Researcher: A tyrosine on a beta strand sits in the middle of this site, with a tryptophan nearby. The target is a DUF3107 domain-containing protein from Actinomycetota, and the design is a helical minibinder of 91 residues.

Target: MRSLVVHFTGGTEVTIDIDAEPEQVFADLAEPGAWLVVADSEGELHYLAKNQITYLTFGNKKGIGFA

Starting binder: SKKDRALFLAGLAATRLYRVLRRKYGEETAQEAAEDFLDSIAEIFEGEEEEEEEEGEYLYSLFANMPPEVFERNADRIAEELVEIWLRRRQ

This is the structural model for those sequences.
């Protein structure tokens, strides 16, 4: 599990704890469609407008003992 | 732009809609509902014609001019309205 920070135009940010690898997130971002769908570590889906994303940042992996 | 902001806010609204429906109806149903909602928003803001349906006019007015701060203050009420729209569509 690590944090993903999605940066949007205008400076707004969304922080999501994810279990997916960064490679999977980038693969999803490259797929056709207007929306990036990200599952968080609790199973909730987040719907993010692809054309509003400026860049992604990924945190370091977190150990299970900190959950 | 107005369209870009509306799409961003629609994504946040869809996230809330998914969360509410997942608890009541399960993951598959919640995902379908969120995706149907986003398709509706994309159609409303990608089309060149004015919306003539009552639901379409409501969704346009809700997202076209809403600042993100106003959305955050009203997020629970907005999610409730989206659930009601979804329930009517199931009828």
């Amino acid at each position: 599990m690590r944090s993903l920070v999605v940066h949007f135009t205008g400076g707004t940010e969304v922080t999501i704890d994810i279990d997916a690898e960064p490679e999977q997130v980038f693969a999803d971002l490259a797929e056709p469609g207007a929306w990036l769908v990200v599952a968080d570590s609790e199973g909730e889906l987040h719907y993010l407008a692809k054309n509003q994303i400026t860049y992604l940042t990924f945190g370091n992996k977190k150990g299970i003992g900190f959950a | 732009s107005k369209k870009d902001r509306a799409l961003f806010l629609a994504g946040l609204a869809a996230t809330r809609l998914y969360r509410v429906l997942r608890r009541k109806y399960g993951e598959e149903t919640a995902q379908e509902a969120a995706e149907d909602f986003l398709d509706s928003i994309a159609e409303i803001f990608e089309g060149e014609e004015e919306e003539e349906e009552e639901e379409g006019e409501y969704l346009y007015s809700l997202f076209a001019n809403m600042p993100p701060e106003v959305f955050e203050r009203n997020a629970d009420r907005i999610a409730e309205e989206l659930v009601e729209i979804w329930l009517r569509r199931r009828q």

How do they meet?

Modeller: All the structures and effects on binding here are computed, from a model's assessment of the interface, and none is measured. The binder's first two helices lie against the target's strands, around Tyr47 and Trp35. Each round mutates the baseline, the best binder so far.

Researcher: The first round is T15I/R22Q/E35D. Binder Thr15 packs against target His46 and hydrogen-bonds to the Tyr47 backbone. Binder Arg22 contacts target Gly43, bonds to the Glu42 backbone and forms a salt bridge with Glu44, while binder Glu35 grazes Tyr47. What happens?

Modeller: Predicted binding is far weaker, with no reliable pose. Isoleucine has no hydroxyl and glutamine no charge, so lost polar contacts are a likely cause.

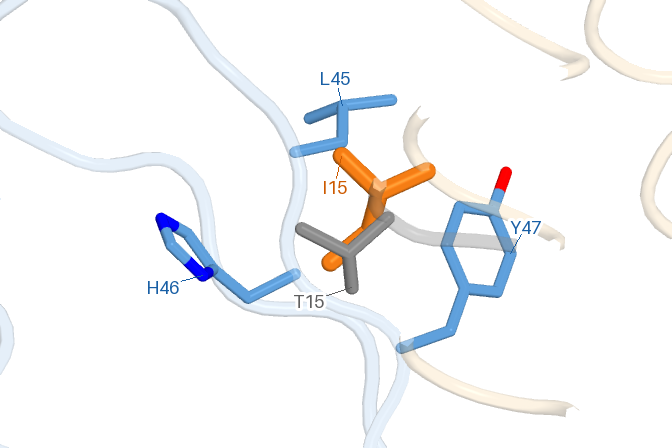
T15I beside target Leu45, His46 and Tyr47, with the old side chain gray, the new one orange and the target blue. The close-ups each come from a single predicted structure, whose polar contacts are dashed; the text follows the consensus of the predictions, so the two can differ.

Researcher: And F8L/A10I/T15N? Binder Phe8 rests on target Phe8 and Thr12, Ala10 brushes target Trp35, and Thr15 is as before.

Modeller: The set is predicted to be strongly deleterious, and its placement is uncertain. Asparagine may not reproduce threonine's bonding geometry, though the mutations cannot be separated.

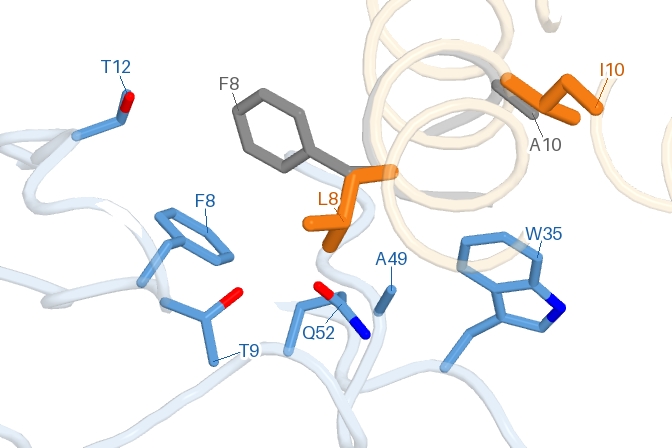
F8L/A10I overlaid on the baseline pose, near target Phe8, Thr12 and Trp35.

Researcher: What about L7R/L38A? Both leucines lie against target Trp35, and Leu38 also meets Tyr47.

Modeller: It scores far below the baseline, without a dependable pose. Adding a charge and shortening a leucine probably strips hydrophobic cover from those rings.

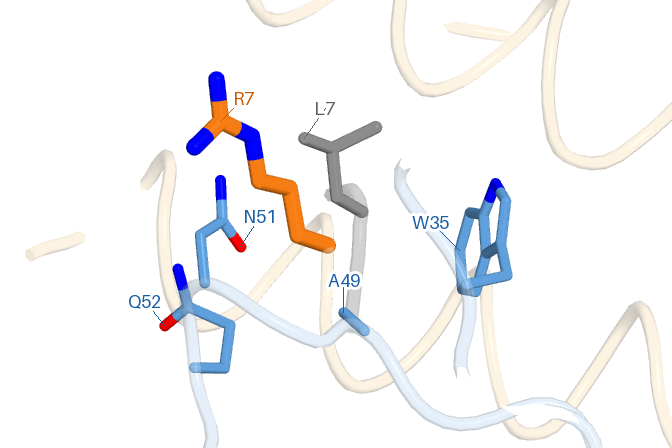
L7R beside target Trp35, Ala49, Asn51 and Gln52.

Researcher: In D4S/G11W/Q31V, Asp4 starts out skimming target Asn51 and Gln52, Gly11 skims Trp35 and Tyr47, and Gln31 leans on Leu45. Does it help?

Modeller: It is predicted to be very harmful, and no clear complex emerges. Glycine may leave room for the target's rings that tryptophan would take up.

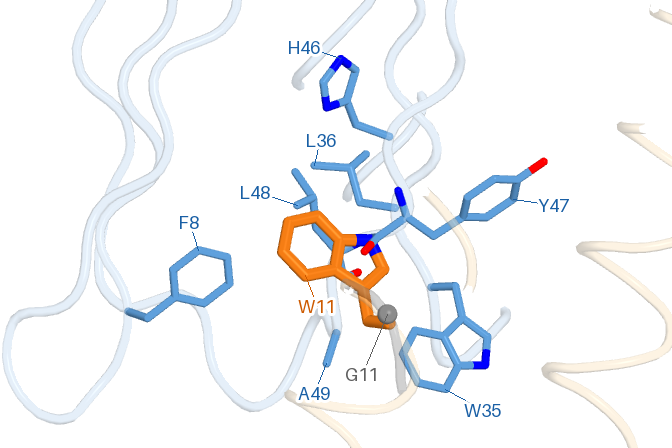
G11W overlaid on the baseline pose, near target Trp35 and Tyr47.

Researcher: G11R/L12P changes that glycine along with Leu12, which only just reaches target Tyr47. How does it fare?

Modeller: Predicted binding is much weaker, with the pose unresolved. Arginine could crowd the same space, and proline, lacking a backbone NH, tends to disrupt helices.

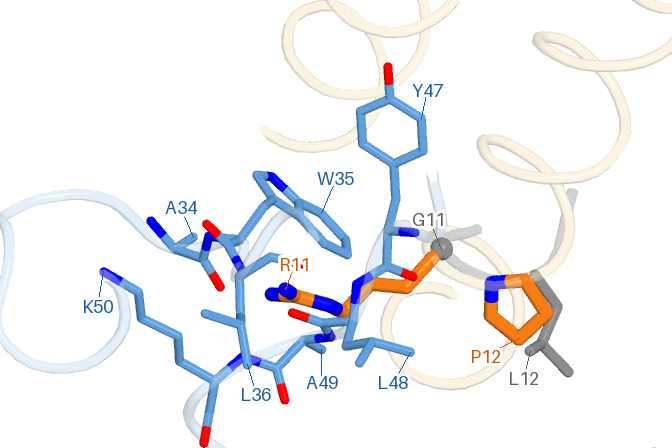
G11R/L12P overlaid on the baseline pose, near target Trp35 and Tyr47.

Researcher: Take L7M/L12F, replacing the leucine on target Trp35 and the one grazing Tyr47.

Modeller: That scores far above the baseline and replaces it. Met7 stays on target Trp35, while Phe12 settles against target Phe8 and Val14. The larger ring plausibly covers more of this hydrophobic patch, although methionine may contribute too.

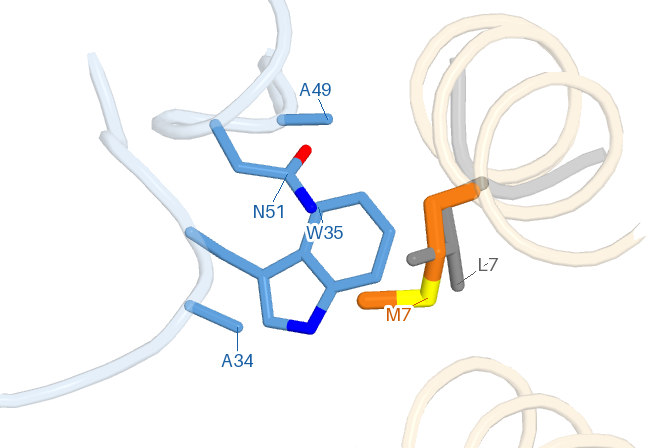
L7M beside target Ala34, Trp35, Ala49 and Asn51.

Researcher: How about R19T/A34W? Binder Arg19 now has a salt bridge to target Glu44, and binder Ala34 sits against Tyr47.

Modeller: The pair is predicted to be highly deleterious, leaving no trustworthy pose. Threonine cannot form the salt bridge, and tryptophan may not fit where a methyl group did.

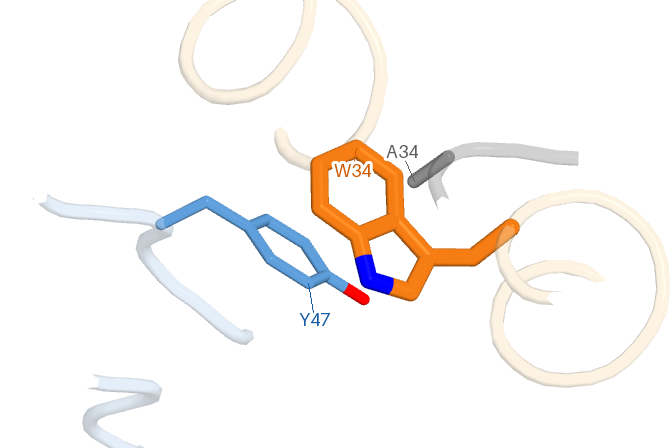
A34W overlaid on the baseline pose, beside target Tyr47.

Researcher: Next is A42E/L59I/E81M. None of the three old residues makes steady contact with the target.

Modeller: These are predicted to be beneficial, and all join the baseline. Binder Glu42 packs against target Trp35 and hydrogen-bonds to it, perhaps through the indole NH. That could explain the gain, but Ile59 and Met81, still away from the target, might act through the fold.

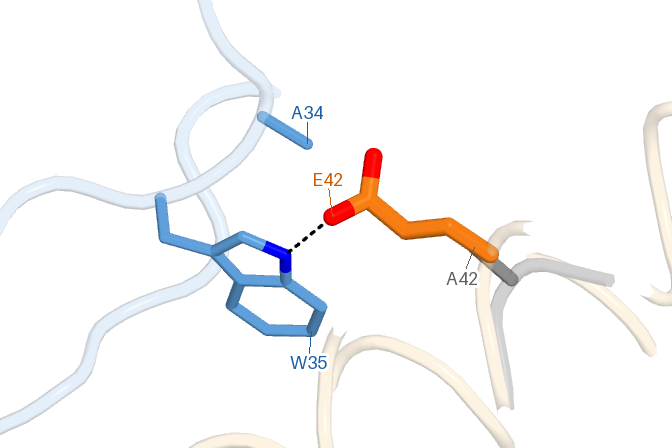
A42E beside target Ala34 and Trp35.

Researcher: What does A10L/Y18K do? Binder Ala10 lightly touches target Trp35, and binder Tyr18 spreads over Glu44, Leu45 and Tyr47.

Modeller: It scores well below the baseline, by a large margin, and has no settled pose. Lysine could complement target Glu44 in charge, but probably cannot replace a broad ring.

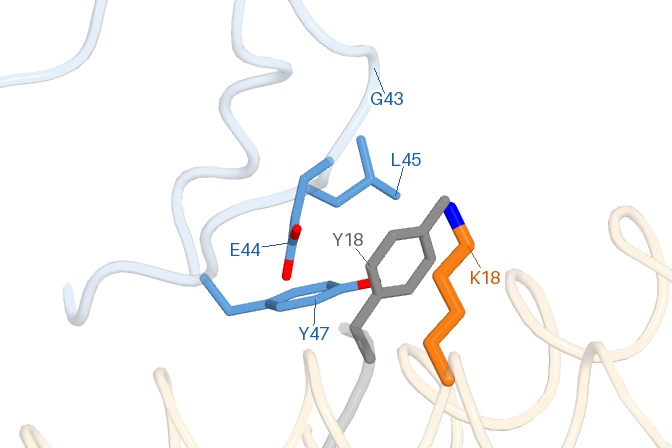
Y18K beside target Gly43, Glu44, Leu45 and Tyr47.

Researcher: And Y18V/R22L, changing that tyrosine and the arginine bonded to target Glu42 and Glu44?

Modeller: Predicted binding is far weaker, and the docking is uncertain. Valine offers less surface, and leucine can make neither a salt bridge nor a side-chain hydrogen bond. Either loss could matter.

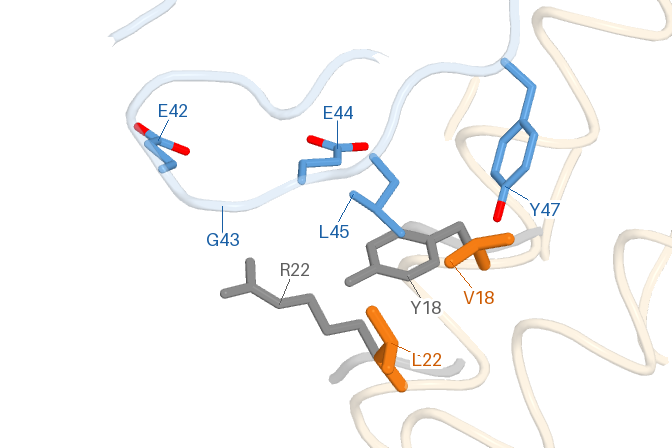
Y18V/R22L beside target Glu42 through Leu45, and Tyr47.

Researcher: Consider M7W/F12M/A34S. Binder Met7 contacts target Trp35, Phe12 contacts target Phe8 and Val14, and Ala34 contacts target Tyr47.

Modeller: Together they are predicted to be neutral, so the baseline stays. Binder Trp7 keeps target Trp35 and adds Ala49, Asn51 and Gln52, and the small Ser34 still fits against Tyr47. However, Met12 retains only Val14, and binder Phe8 loses a contact it had gained with target Gln52. Gains and losses may cancel.

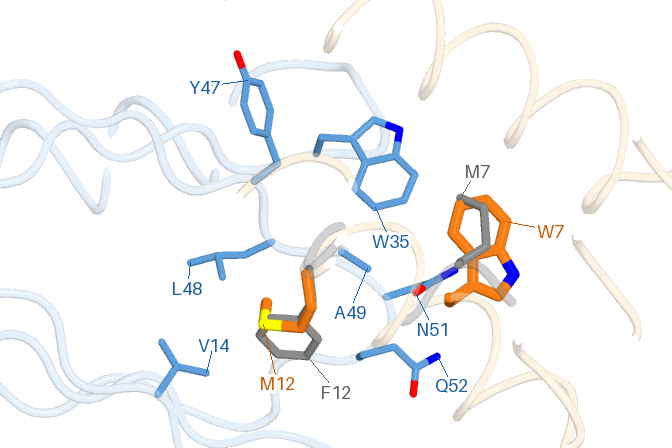
M7W/F12M beside target Val14, Trp35, Ala49, Asn51 and Gln52.

Researcher: With A14G/R22M, binder Ala14 starts against target Tyr47, and Arg22 against Glu42, Gly43 and Glu44. What follows?

Modeller: The pair is predicted to be severely harmful. Gly14 hardly reaches Tyr47, and Met22 has no steady partner. Binder Glu42 shifts from target Trp35 to target Ala34, while binder Leu38 gains a backbone hydrogen bond to Trp35. That apparently cannot make up for the missing methyl group and charge.

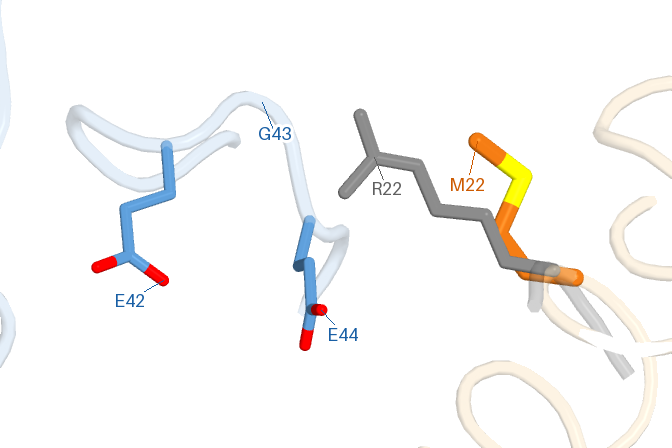
R22M beside target Glu42, Gly43 and Glu44.

Researcher: What of E35G/L38F? Binder Glu35 now has no stable target contact, and Leu38 touches target Trp35 and Tyr47.

Modeller: It scores far below the baseline, with no convincing pose. Phenylalanine may fit poorly between the rings, or glycine may loosen the helix.

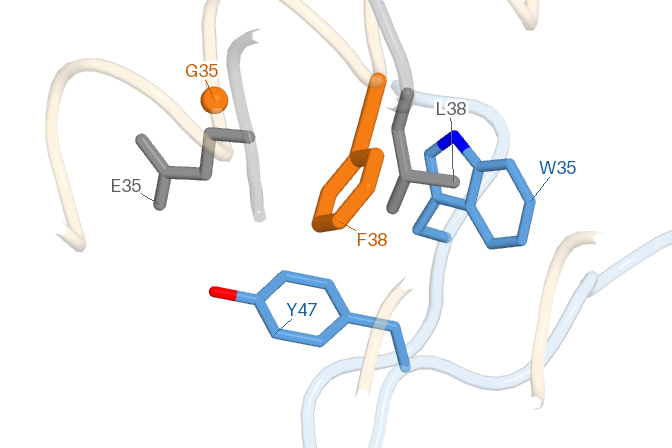
E35G/L38F beside target Trp35 and Tyr47.

Researcher: Then G11W/A34V/L38F? Binder Gly11 brushes both of those rings, Leu38 packs against both, and Ala34 meets Tyr47.

Modeller: Predicted binding is much weaker, and the placement is unreliable. Every mutation adds bulk around target Tyr47, which suggests crowding.

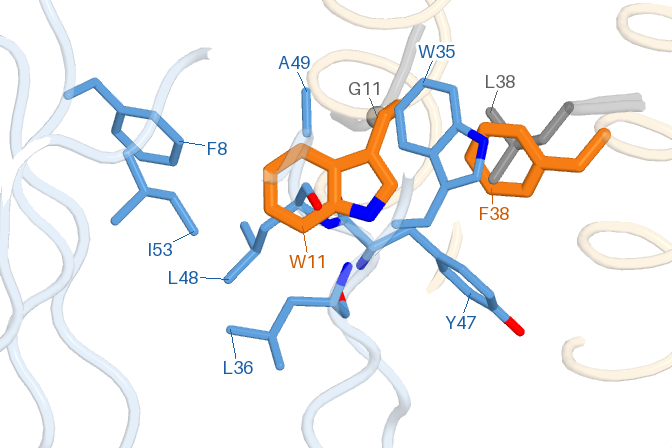
G11W/L38F overlaid on the baseline pose, near target Trp35 and Tyr47.

Researcher: How does T15L/R19K go? Binder Thr15 holds target His46 and the Tyr47 backbone, while Arg19 now only grazes Glu44.

Modeller: It is predicted to be strongly deleterious, with no firm pose. Lysine preserves the charge, so I suspect the loss of threonine's small, hydroxyl-bearing side chain, though Thr15 is never mutated alone.

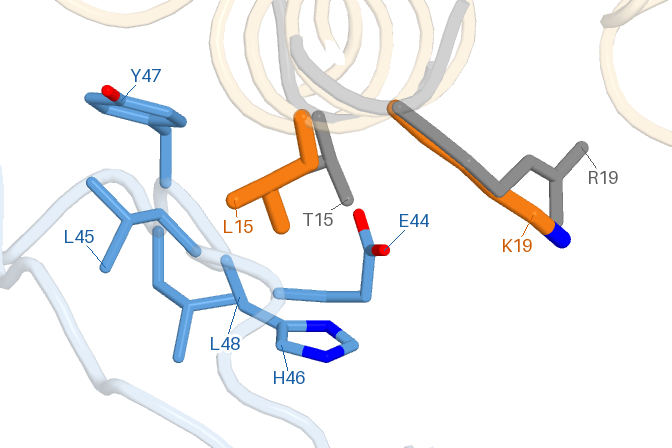
T15L/R19K overlaid on the baseline pose, near target Glu44 through Leu48.

Researcher: And F8L/F45Y? Binder Phe8 touches target Phe8, Thr12 and Gln52, and binder Phe45 has no lasting target contact.

Modeller: This is predicted to be helpful and becomes the baseline. Binder Tyr45 hydrogen-bonds to target Asn51, presumably through its new hydroxyl. Leu8 keeps target Phe8 and Gln52, and binder Phe12 takes over Thr12, though binder Glu42 loses its packing on Trp35. The added bond may explain the gain. F8L also appears in the second round, so that drop may stem from its companions or the different baseline.

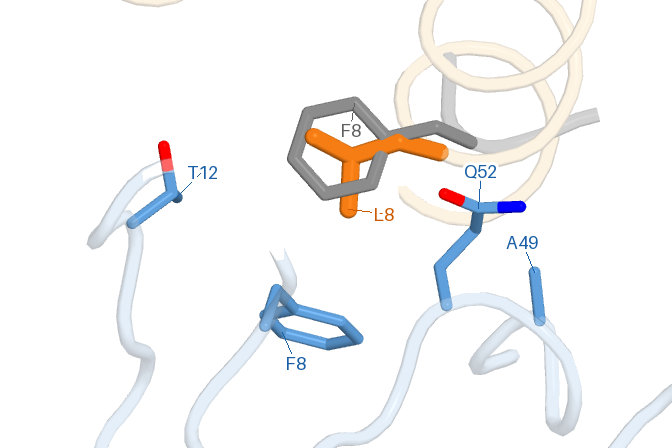
F8L beside target Phe8, Thr12, Ala49 and Gln52.

Researcher: Which design is best overall?

Modeller: That one, carrying L7M/F8L/L12F/A42E/F45Y/L59I/E81M. Its predicted binding is far stronger than the starting binder's, and its interface is modelled with confidence.

Final binder: SKKDRAMLLAGFAATRLYRVLRRKYGEETAQEAAEDFLDSIEEIYEGEEEEEEEEGEYIYSLFANMPPEVFERNADRIAEMLVEIWLRRRQ

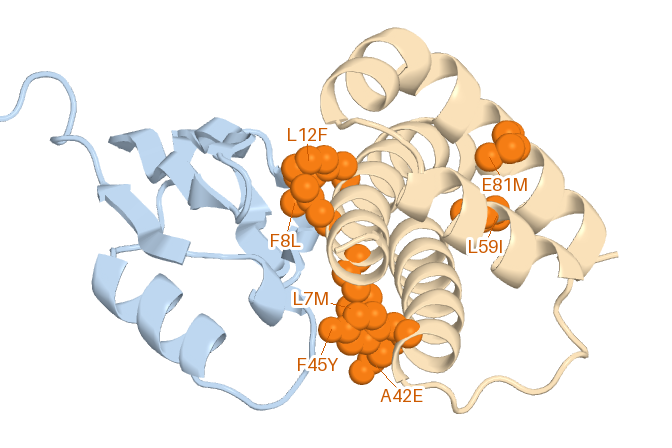
The final complex, with the target pale blue, the binder pale orange and side chains that differ from the start as orange spheres.

Researcher: So what does this target want from a binder?

Modeller: The predictions favor a close fit around target Tyr47 and Trp35, with small residues at binder positions 11, 14 and 34, leucine at 38 and a sizeable hydrophobic side chain at 7. Binder Leu8 and Phe12 suit the patch formed by target Phe8, Thr12 and Val14.

Along the target strand leading to Tyr47, they favor binder Thr15 for its bond to the backbone, Tyr18 for broad packing and Arg22 for its charge opposite Glu44, with Gln31 against Leu45. Around the edge, binder Asp4, Glu42 and Tyr45 supply hydrogen bonds to target Gln52, Trp35 and Asn51, respectively.

Since mutations come in groups, each preference is an inference. The predictions argue against bulk at binder positions 11, 34 and 38, proline or new glycines in the contacting helices, and replacing Thr15, Tyr18 or Arg22.